Side-chain replacements in a minibinder against Caldanaerobius phosphoenolpyruvate–glycerone phosphotransferase

The binder covers a mostly helical surface of phosphoenolpyruvate–glycerone phosphotransferase from Caldanaerobius, where nonpolar side chains lie beside charged ones and a short loop. The target sequence may represent one domain of the enzyme. All structures and effects on binding described here are computational judgments from a predicted interface, and none is measured.

Target sequence: MVNIVLVSHSKKMAEGLQDLLYDMVKDSVRVVAVGGLEGDSLGTDAGRILNAIEEVYTDDGVVVITDLGSAVVSAQMAINMIEDEKKRNNVRIADCPFLEGAVAAVLEASIRGKIEDVLNAAQQARDYGKIV

Starting binder, 82 residues: SDPELELLEFQRRVLKRRLRIAQEELKSAGGKEAARLREAIKLAKEALGEVIIKIIQLKRKLYGNAGKPSKEDIEDLAEVMQ

In the starting model, the binder's first helix lays Leu7, Phe10, Gln11 and Val14 against target Leu20, Met24, Glu100, Val103, Ala104, Leu107 and Tyr128. Binder Arg17 and Arg18 form salt bridges with target Asp127 and Glu108, respectively. From the second helix, Arg36, Glu39 and Leu43 meet the target between Ile111 and Asp117. Every replacement is made in the binder, and each variant is built on and compared with the reference, the best design up to that point.

R60A removes a long, charged side chain from the second helix, at a position with no stable target contact. The predicted outcome is a gain of affinity, and the variant becomes the reference. Ala60 does not touch the target either, so contacts do not explain the gain, although alanine's preference for helices may play a part.

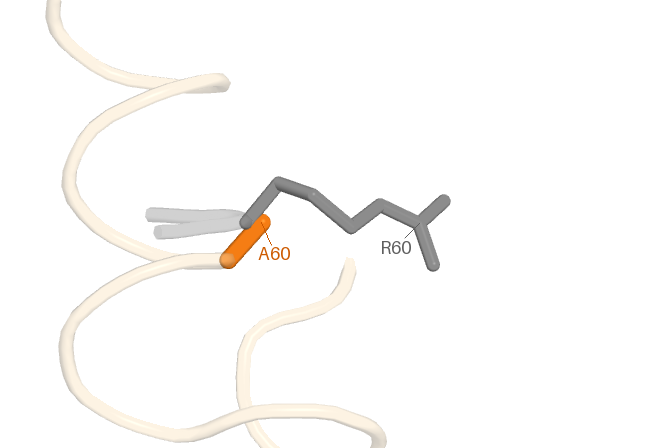
R60A, with no target residue near enough to draw; close-ups show the old side chain in gray, the new one in orange and target residues in blue. Dashes in these pictures mark polar contacts in a single prediction; a bond that most other predictions lack is treated as absent in the text.

E25K reverses the charge of a first-helix glutamate that has no lasting contact with the target. This variant is predicted to be a better binder than the reference and takes its place. Lys25 forms a salt bridge with target Asp117. Elsewhere, binder Arg18 gains packing against target Ala121 and a hydrogen bond to Gln124, and binder Glu33 pairs with target Lys114. A positive charge probably suits the area around Asp117 better than a negative one, and may help seat the neighboring side chains.

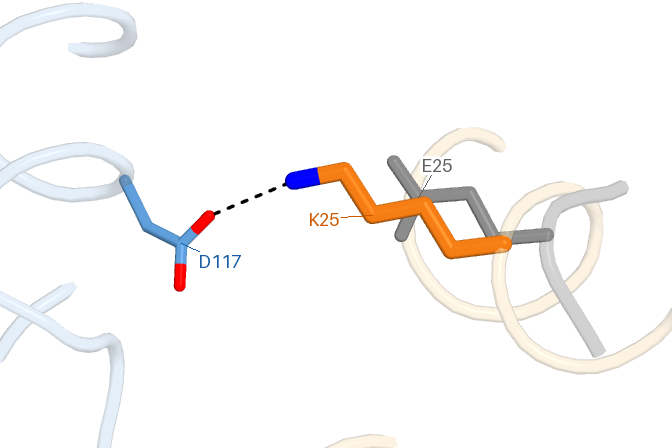
E25K beside target Asp117.

E33R replaces the second-helix glutamate that now pairs with target Lys114. Applied to the reference, it is predicted to disfavor binding strongly, and it is discarded. Arg33 finds no steady partner. Binder Leu15 also loses its packing against target Leu107, and Arg18 lets go of Ala121 and Gln124. Removing the attraction to Lys114 plausibly unsettles the interface well beyond this position.

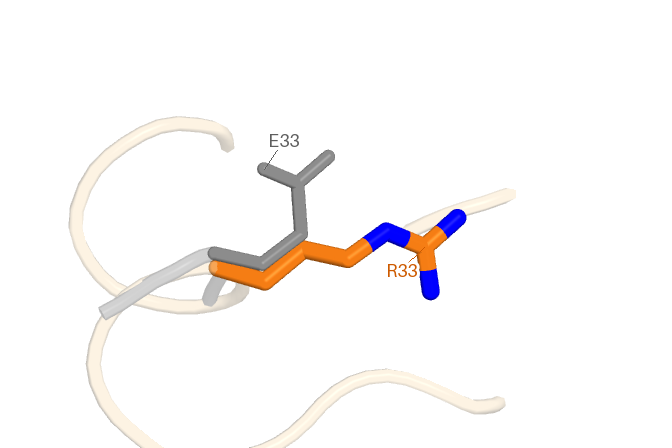
E33R, with the earlier binder superimposed on the new pose and no target residue within drawing range.

I21M puts a longer, unbranched side chain at a first-helix position where isoleucine only grazes target Gln124. According to the model, binding moves downward, so Ile21 stays. Met21 does pack against Gln124, and the contacts therefore give no clear reason for the loss. One possibility is that ordering a flexible methionine against a polar residue costs more than it returns.

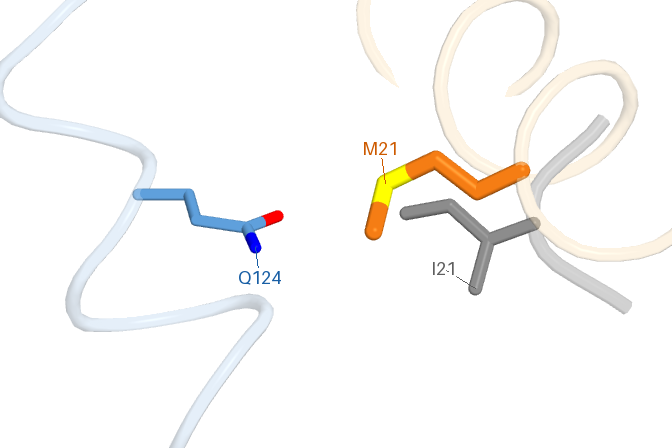
I21M beside target Gln124.

K68P introduces proline into a binder loop, replacing a lysine with no stable target contact. The predicted outcome is essentially unchanged affinity, and the reference stands. Pro68 is also clear of the target, and any stiffening of the loop appears to matter little to the interface.

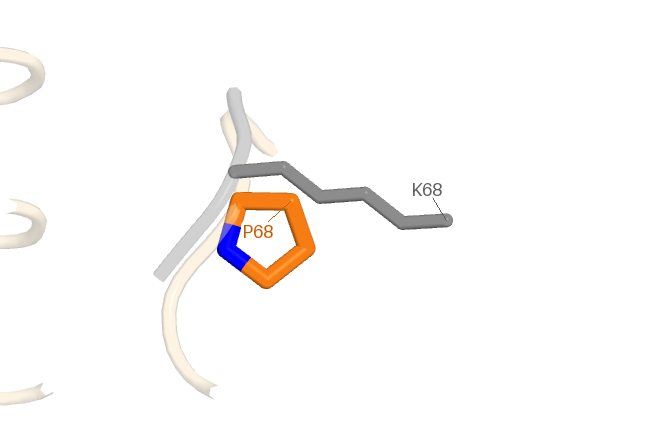
K68P, with no target residue near enough to show.

E6Q neutralizes a glutamate early in the first helix that does not engage the target. The variant is expected to bind on a par with the reference and is not adopted. Gln6 makes no steady contact either, which suggests that the charge here is of little consequence.

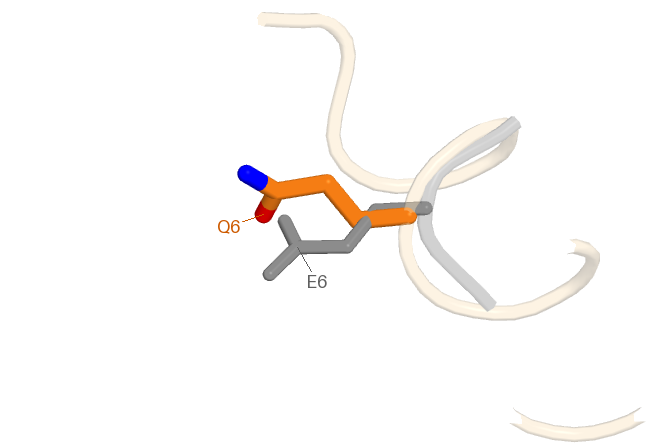
E6Q, with no target residue in range.

R36K exchanges one positive side chain for another in the second helix. Arg36 forms a salt bridge with target Asp117 and packs against Lys114, despite their like charges. The replacement is predicted to disfavor binding heavily, and arginine is retained. Lys36 holds no stable contact, binder Lys25 loses its bridge to Asp117, and Arg18 loses target Ala121 and Gln124. Charge alone seems insufficient: the longer reach and flat guanidinium group of arginine may be what lets it lie along Lys114 while pairing with Asp117.

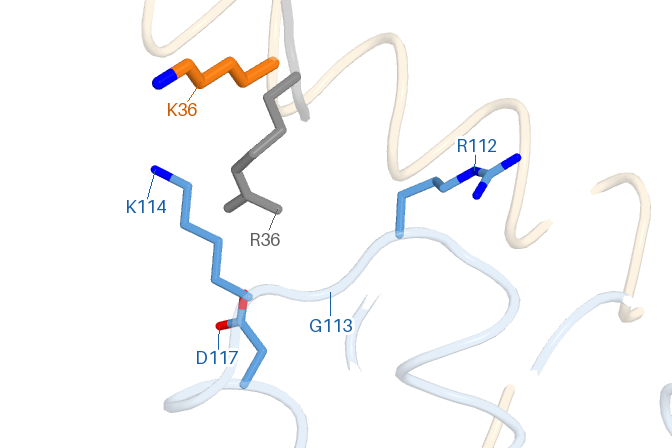
R36K with target Arg112, Gly113, Lys114 and Asp117.

A40R places a long, positive side chain on the second helix, where alanine just brushes target Ile111. In the model, binding moves neither up nor down appreciably, and the reference is unchanged. Arg40 nevertheless bridges to target Glu108 and Asp117 and packs against Arg112, Gly113 and Asp117. Binder Arg17 and Arg18 gain hydrogen bonds to target Gln124 and Asn120, respectively. The cost of fitting a bulky, charged group close to target Arg112 may offset these additions.

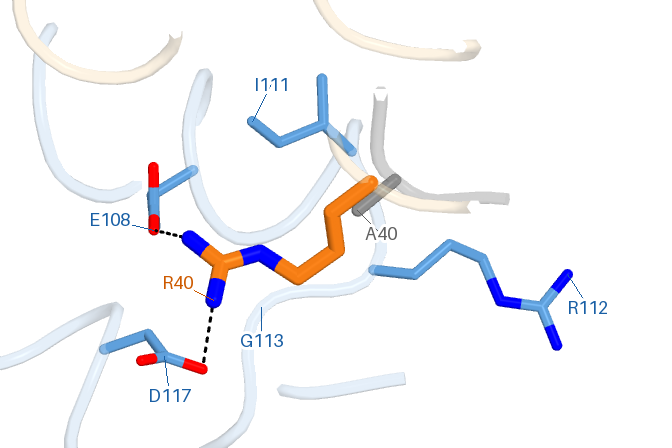
A40R with target Glu108, Ile111, Arg112, Gly113 and Asp117.

R36L substitutes a nonpolar side chain for the arginine that spans target Lys114 and Asp117. The predicted outcome is a large loss of affinity, and the variant is set aside. Leu36 makes no lasting target contact, and binder Arg18 and Lys25 lose the same contacts as with R36K. Since neither a positive nor a hydrophobic substitute serves, the position probably depends on arginine's combination of shape and charge.

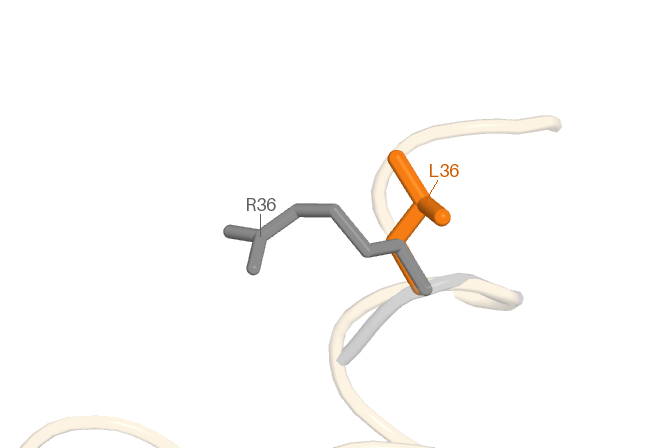
R36L, with the earlier binder overlaid on the new pose and no target residue close enough to draw.

F10Q/Q11N alters adjacent residues of the first helix. Phe10 packs against target Glu100, Val103 and Tyr128, and Gln11 against Met24 and Leu107. The variant is predicted to be a far poorer binder than the reference and is dropped. The model cannot place it on the target with confidence, so no new contacts can be assigned. Losing the aromatic ring and shortening its neighbor could both weaken packing on this largely nonpolar patch, but their effects cannot be separated.

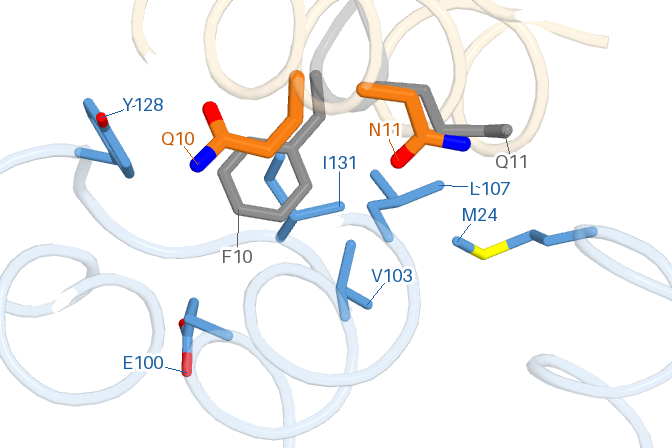
F10Q/Q11N with target Met24, Glu100, Val103, Leu107, Tyr128 and Ile131.

E33Q keeps the size of the glutamate that pairs with target Lys114 but removes its charge. Applied to the reference, it is predicted to disfavor binding sharply, and Glu33 stays. Gln33 has no steady contact with the target. Together with E33R, this points to the negative charge as the useful feature, since even a neutral residue of similar shape cannot stand in for it.

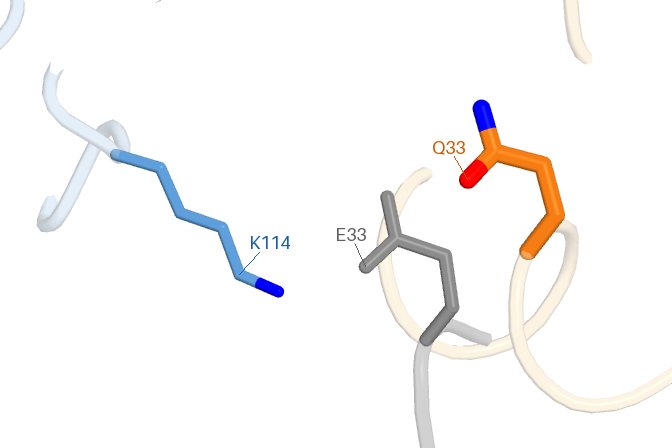
E33Q beside target Lys114.

E6Q/A40K combines replacements at Glu6, which has no stable target contact, and Ala40, which lightly touches target Ile111. According to the model, binding moves upward, and the variant becomes the reference with both replacements. Gln6 remains unengaged. Lys40 forms salt bridges with target Glu108 and Asp117 and packs against Ile111, while binder Arg18 gains a hydrogen bond to Asn120. Because E6Q alone was neutral on the same reference, Lys40 is the likelier source of the gain, though it is not tested alone. Lysine may fit better than arginine here because it reaches the same acids without pressing against target Arg112.

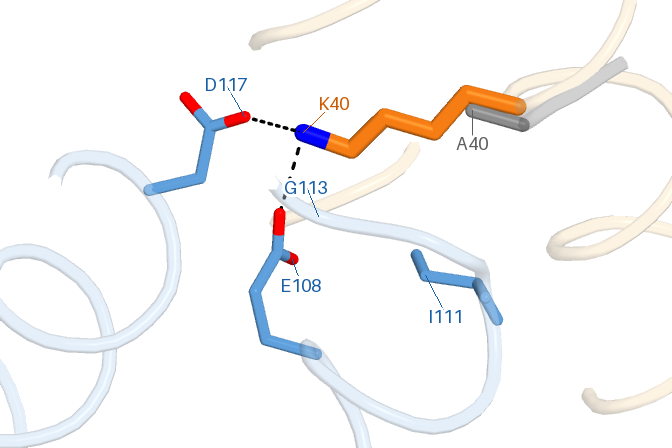
A40K with target Glu108, Ile111, Gly113 and Asp117.

R18L/S28T changes two first-helix positions. Arg18 bridges to target Glu108, packs against Glu108 and Ala121, and hydrogen bonds to Asn120, Gln124 and the backbone of Asp117; Ser28 has no steady contact. The predicted outcome is no appreciable change in affinity, and neither replacement is kept. Leu18 packs against target Leu107, Glu108 and Ile111, while Thr28 stays out of contact. Binder Arg17 gains packing against target Tyr128 and a hydrogen bond to the Gln124 backbone. Nonpolar packing may thus compensate for the lost polar network.

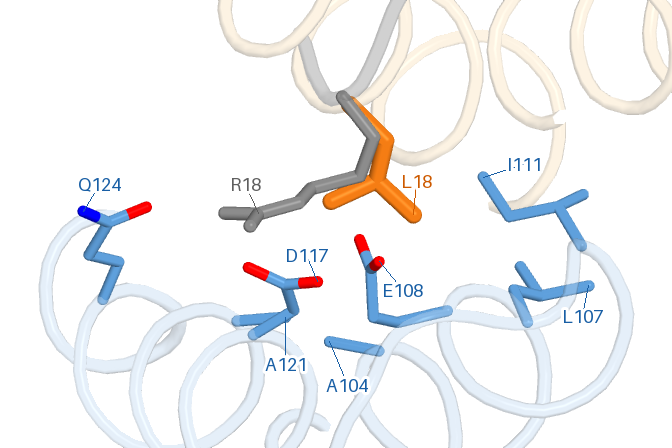
R18L with target Ala104, Leu107, Glu108, Ile111, Asp117, Ala121 and Gln124.

K68P is now made on the reference carrying Gln6 and Lys40, where the loop lysine still lacks a target partner. The variant is expected to bind about as well as the reference and is not carried forward. Pro68 again makes no contact. Binder Arg17 picks up packing against target Tyr128, with no evident benefit.

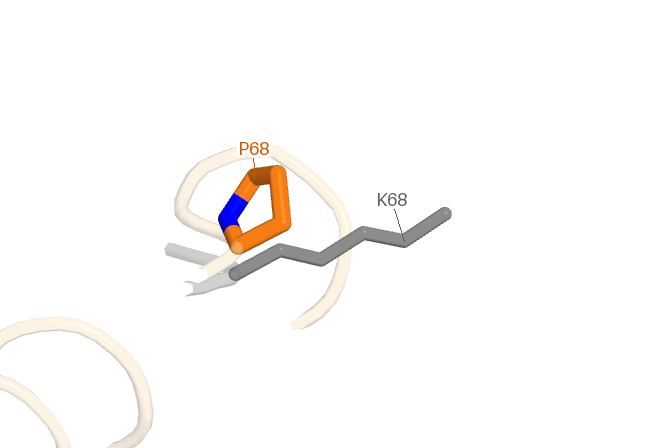
K68P, with no target residue within drawing range.

Q11W/R18V enlarges one first-helix residue and shrinks another. Gln11 rests against target Met24 and Leu107, and Arg18 holds the polar network around Glu108, Asp117, Asn120 and Gln124. The pair is predicted to disfavor binding severely and is rejected. No reliable pose emerges for this variant. Tryptophan may be too large for its site, and valine, shorter than leucine and less suited to helices, may not supply the packing seen with Leu18. Either or both could be responsible.

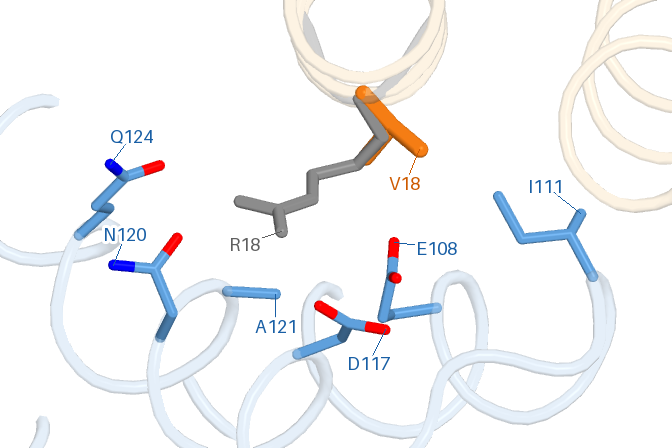
R18V, with the variant superimposed on the earlier design's pose, beside target Glu108, Ile111, Asp117, Asn120, Ala121 and Gln124.

S28T on its own adds a methyl group to a first-helix serine that does not engage the target. Modelled binding moves neither up nor down, and Ser28 stays. Thr28 also lacks steady contacts. This makes it unlikely that threonine masked a substantial effect of Leu18 in R18L/S28T.

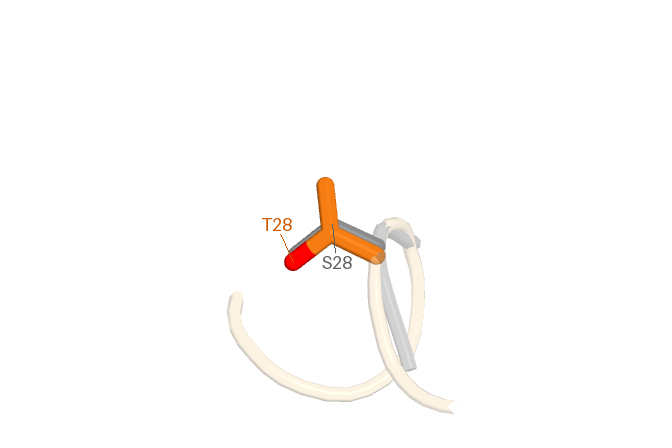
S28T, with no target residue near enough to show.

Q57E/K68P adds a negative charge to the second helix and a proline to the loop, replacing residues that have no lasting target contact. The predicted outcome is about the same affinity, and the reference stands. Neither new residue engages the target, which probably explains the tolerance.

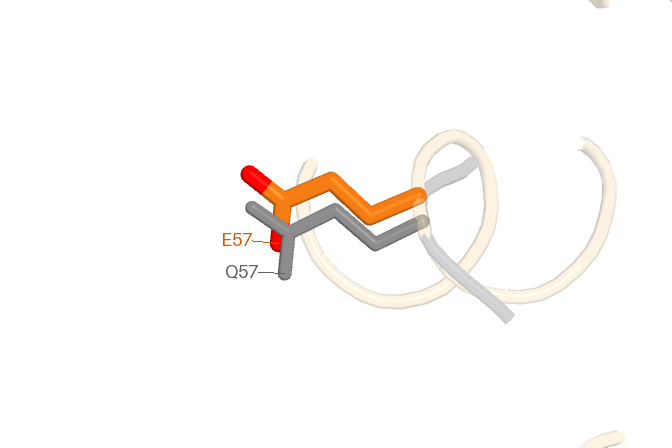
Q57E, with no target residue in range.

K40E reverses the charge of the lysine that bridges to target Glu108 and Asp117 and packs against Ile111. The variant is predicted to be a much poorer binder than the reference, so Lys40 is retained. Glu40 sits close to the like-charged Asp117. Binder Arg18 gains packing against Ile111 but loses its hydrogen bonds to Asn120 and the Asp117 backbone, and binder Leu7 loses contact with target Met24. Repulsion in place of attraction is the likely cause, consistent with alanine, arginine and lysine all being accommodated here.

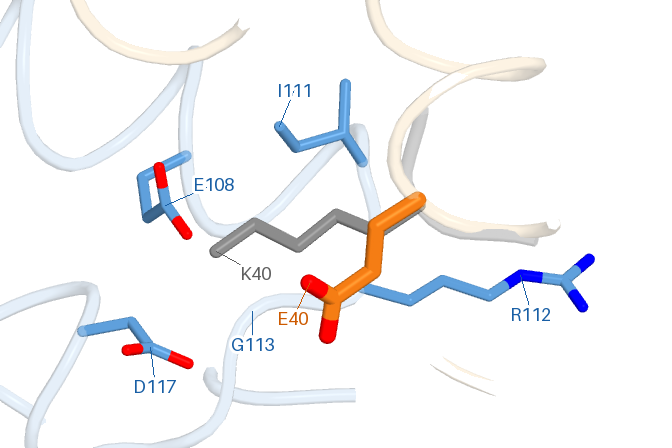
K40E with target Glu108, Ile111, Arg112, Gly113 and Asp117.

R20K makes a conservative exchange at a first-helix arginine with no stable target contact. Applied to the reference, it is predicted to be neutral for binding and is not adopted. Lys20 remains out of contact, and binder Arg17 gains packing against target Tyr128. The exchange is probably harmless because this arginine, unlike Arg36, has no target partner to lose.

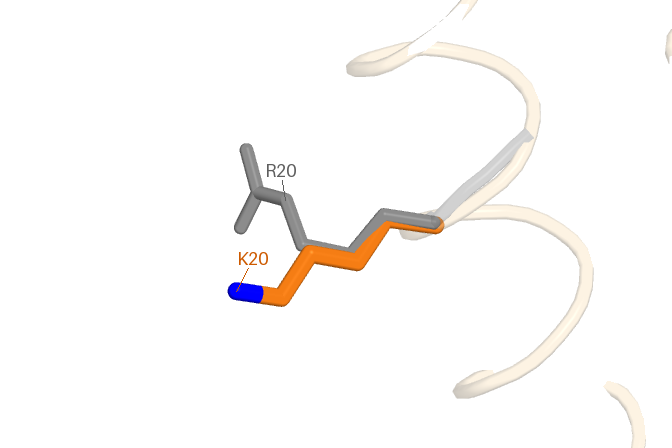
R20K, with no target residue close enough to draw.

The best design overall carries E6Q/E25K/A40K/R60A. It is predicted to bind far better than the starting design, and its interface is modelled with confidence.

Final binder: SDPELQLLEFQRRVLKRRLRIAQEKLKSAGGKEAARLREKIKLAKEALGEVIIKIIQLKAKLYGNAGKPSKEDIEDLAEVMQ

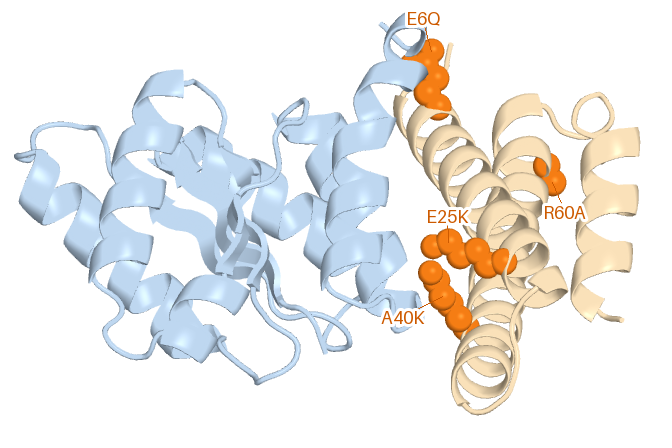
The whole final complex, with the target in pale blue, the binder in pale orange and side chains that differ from the start as orange spheres.

The predictions favor a binder that covers the target's nonpolar patch and matches the charges beside it. Binder Leu7, Phe10, Gln11, Val14 and Leu15 pack over target Leu20, Met24, Val103, Ala104, Leu107 and Tyr128, while Leu43 and Ala44 cover Ile111. Phe10 and Gln11 are best preserved, although the evidence comes only from paired replacements. Binder Arg17 pairs with target Asp127, and position 18 accepts either arginine for polar contacts or, apparently, leucine for packing.

Around target Glu108 and Asp117, the predictions favor positive side chains of particular shapes: lysine at binder position 25, arginine at 36 and probably lysine at 40. They also favor glutamate at 33, near target Lys114, even though that salt bridge is not a steady feature of the final model. Changes to avoid are removing the charge at 33, putting lysine or leucine at 36, placing an acid at 40 and using methionine at 21. Positions 6, 20, 28, 57 and 68 tolerate the replacements tried, and alanine is favored at 60 for reasons the contacts do not reveal. Added contacts alone, as Met21 and Arg40 show, do not guarantee better predicted binding.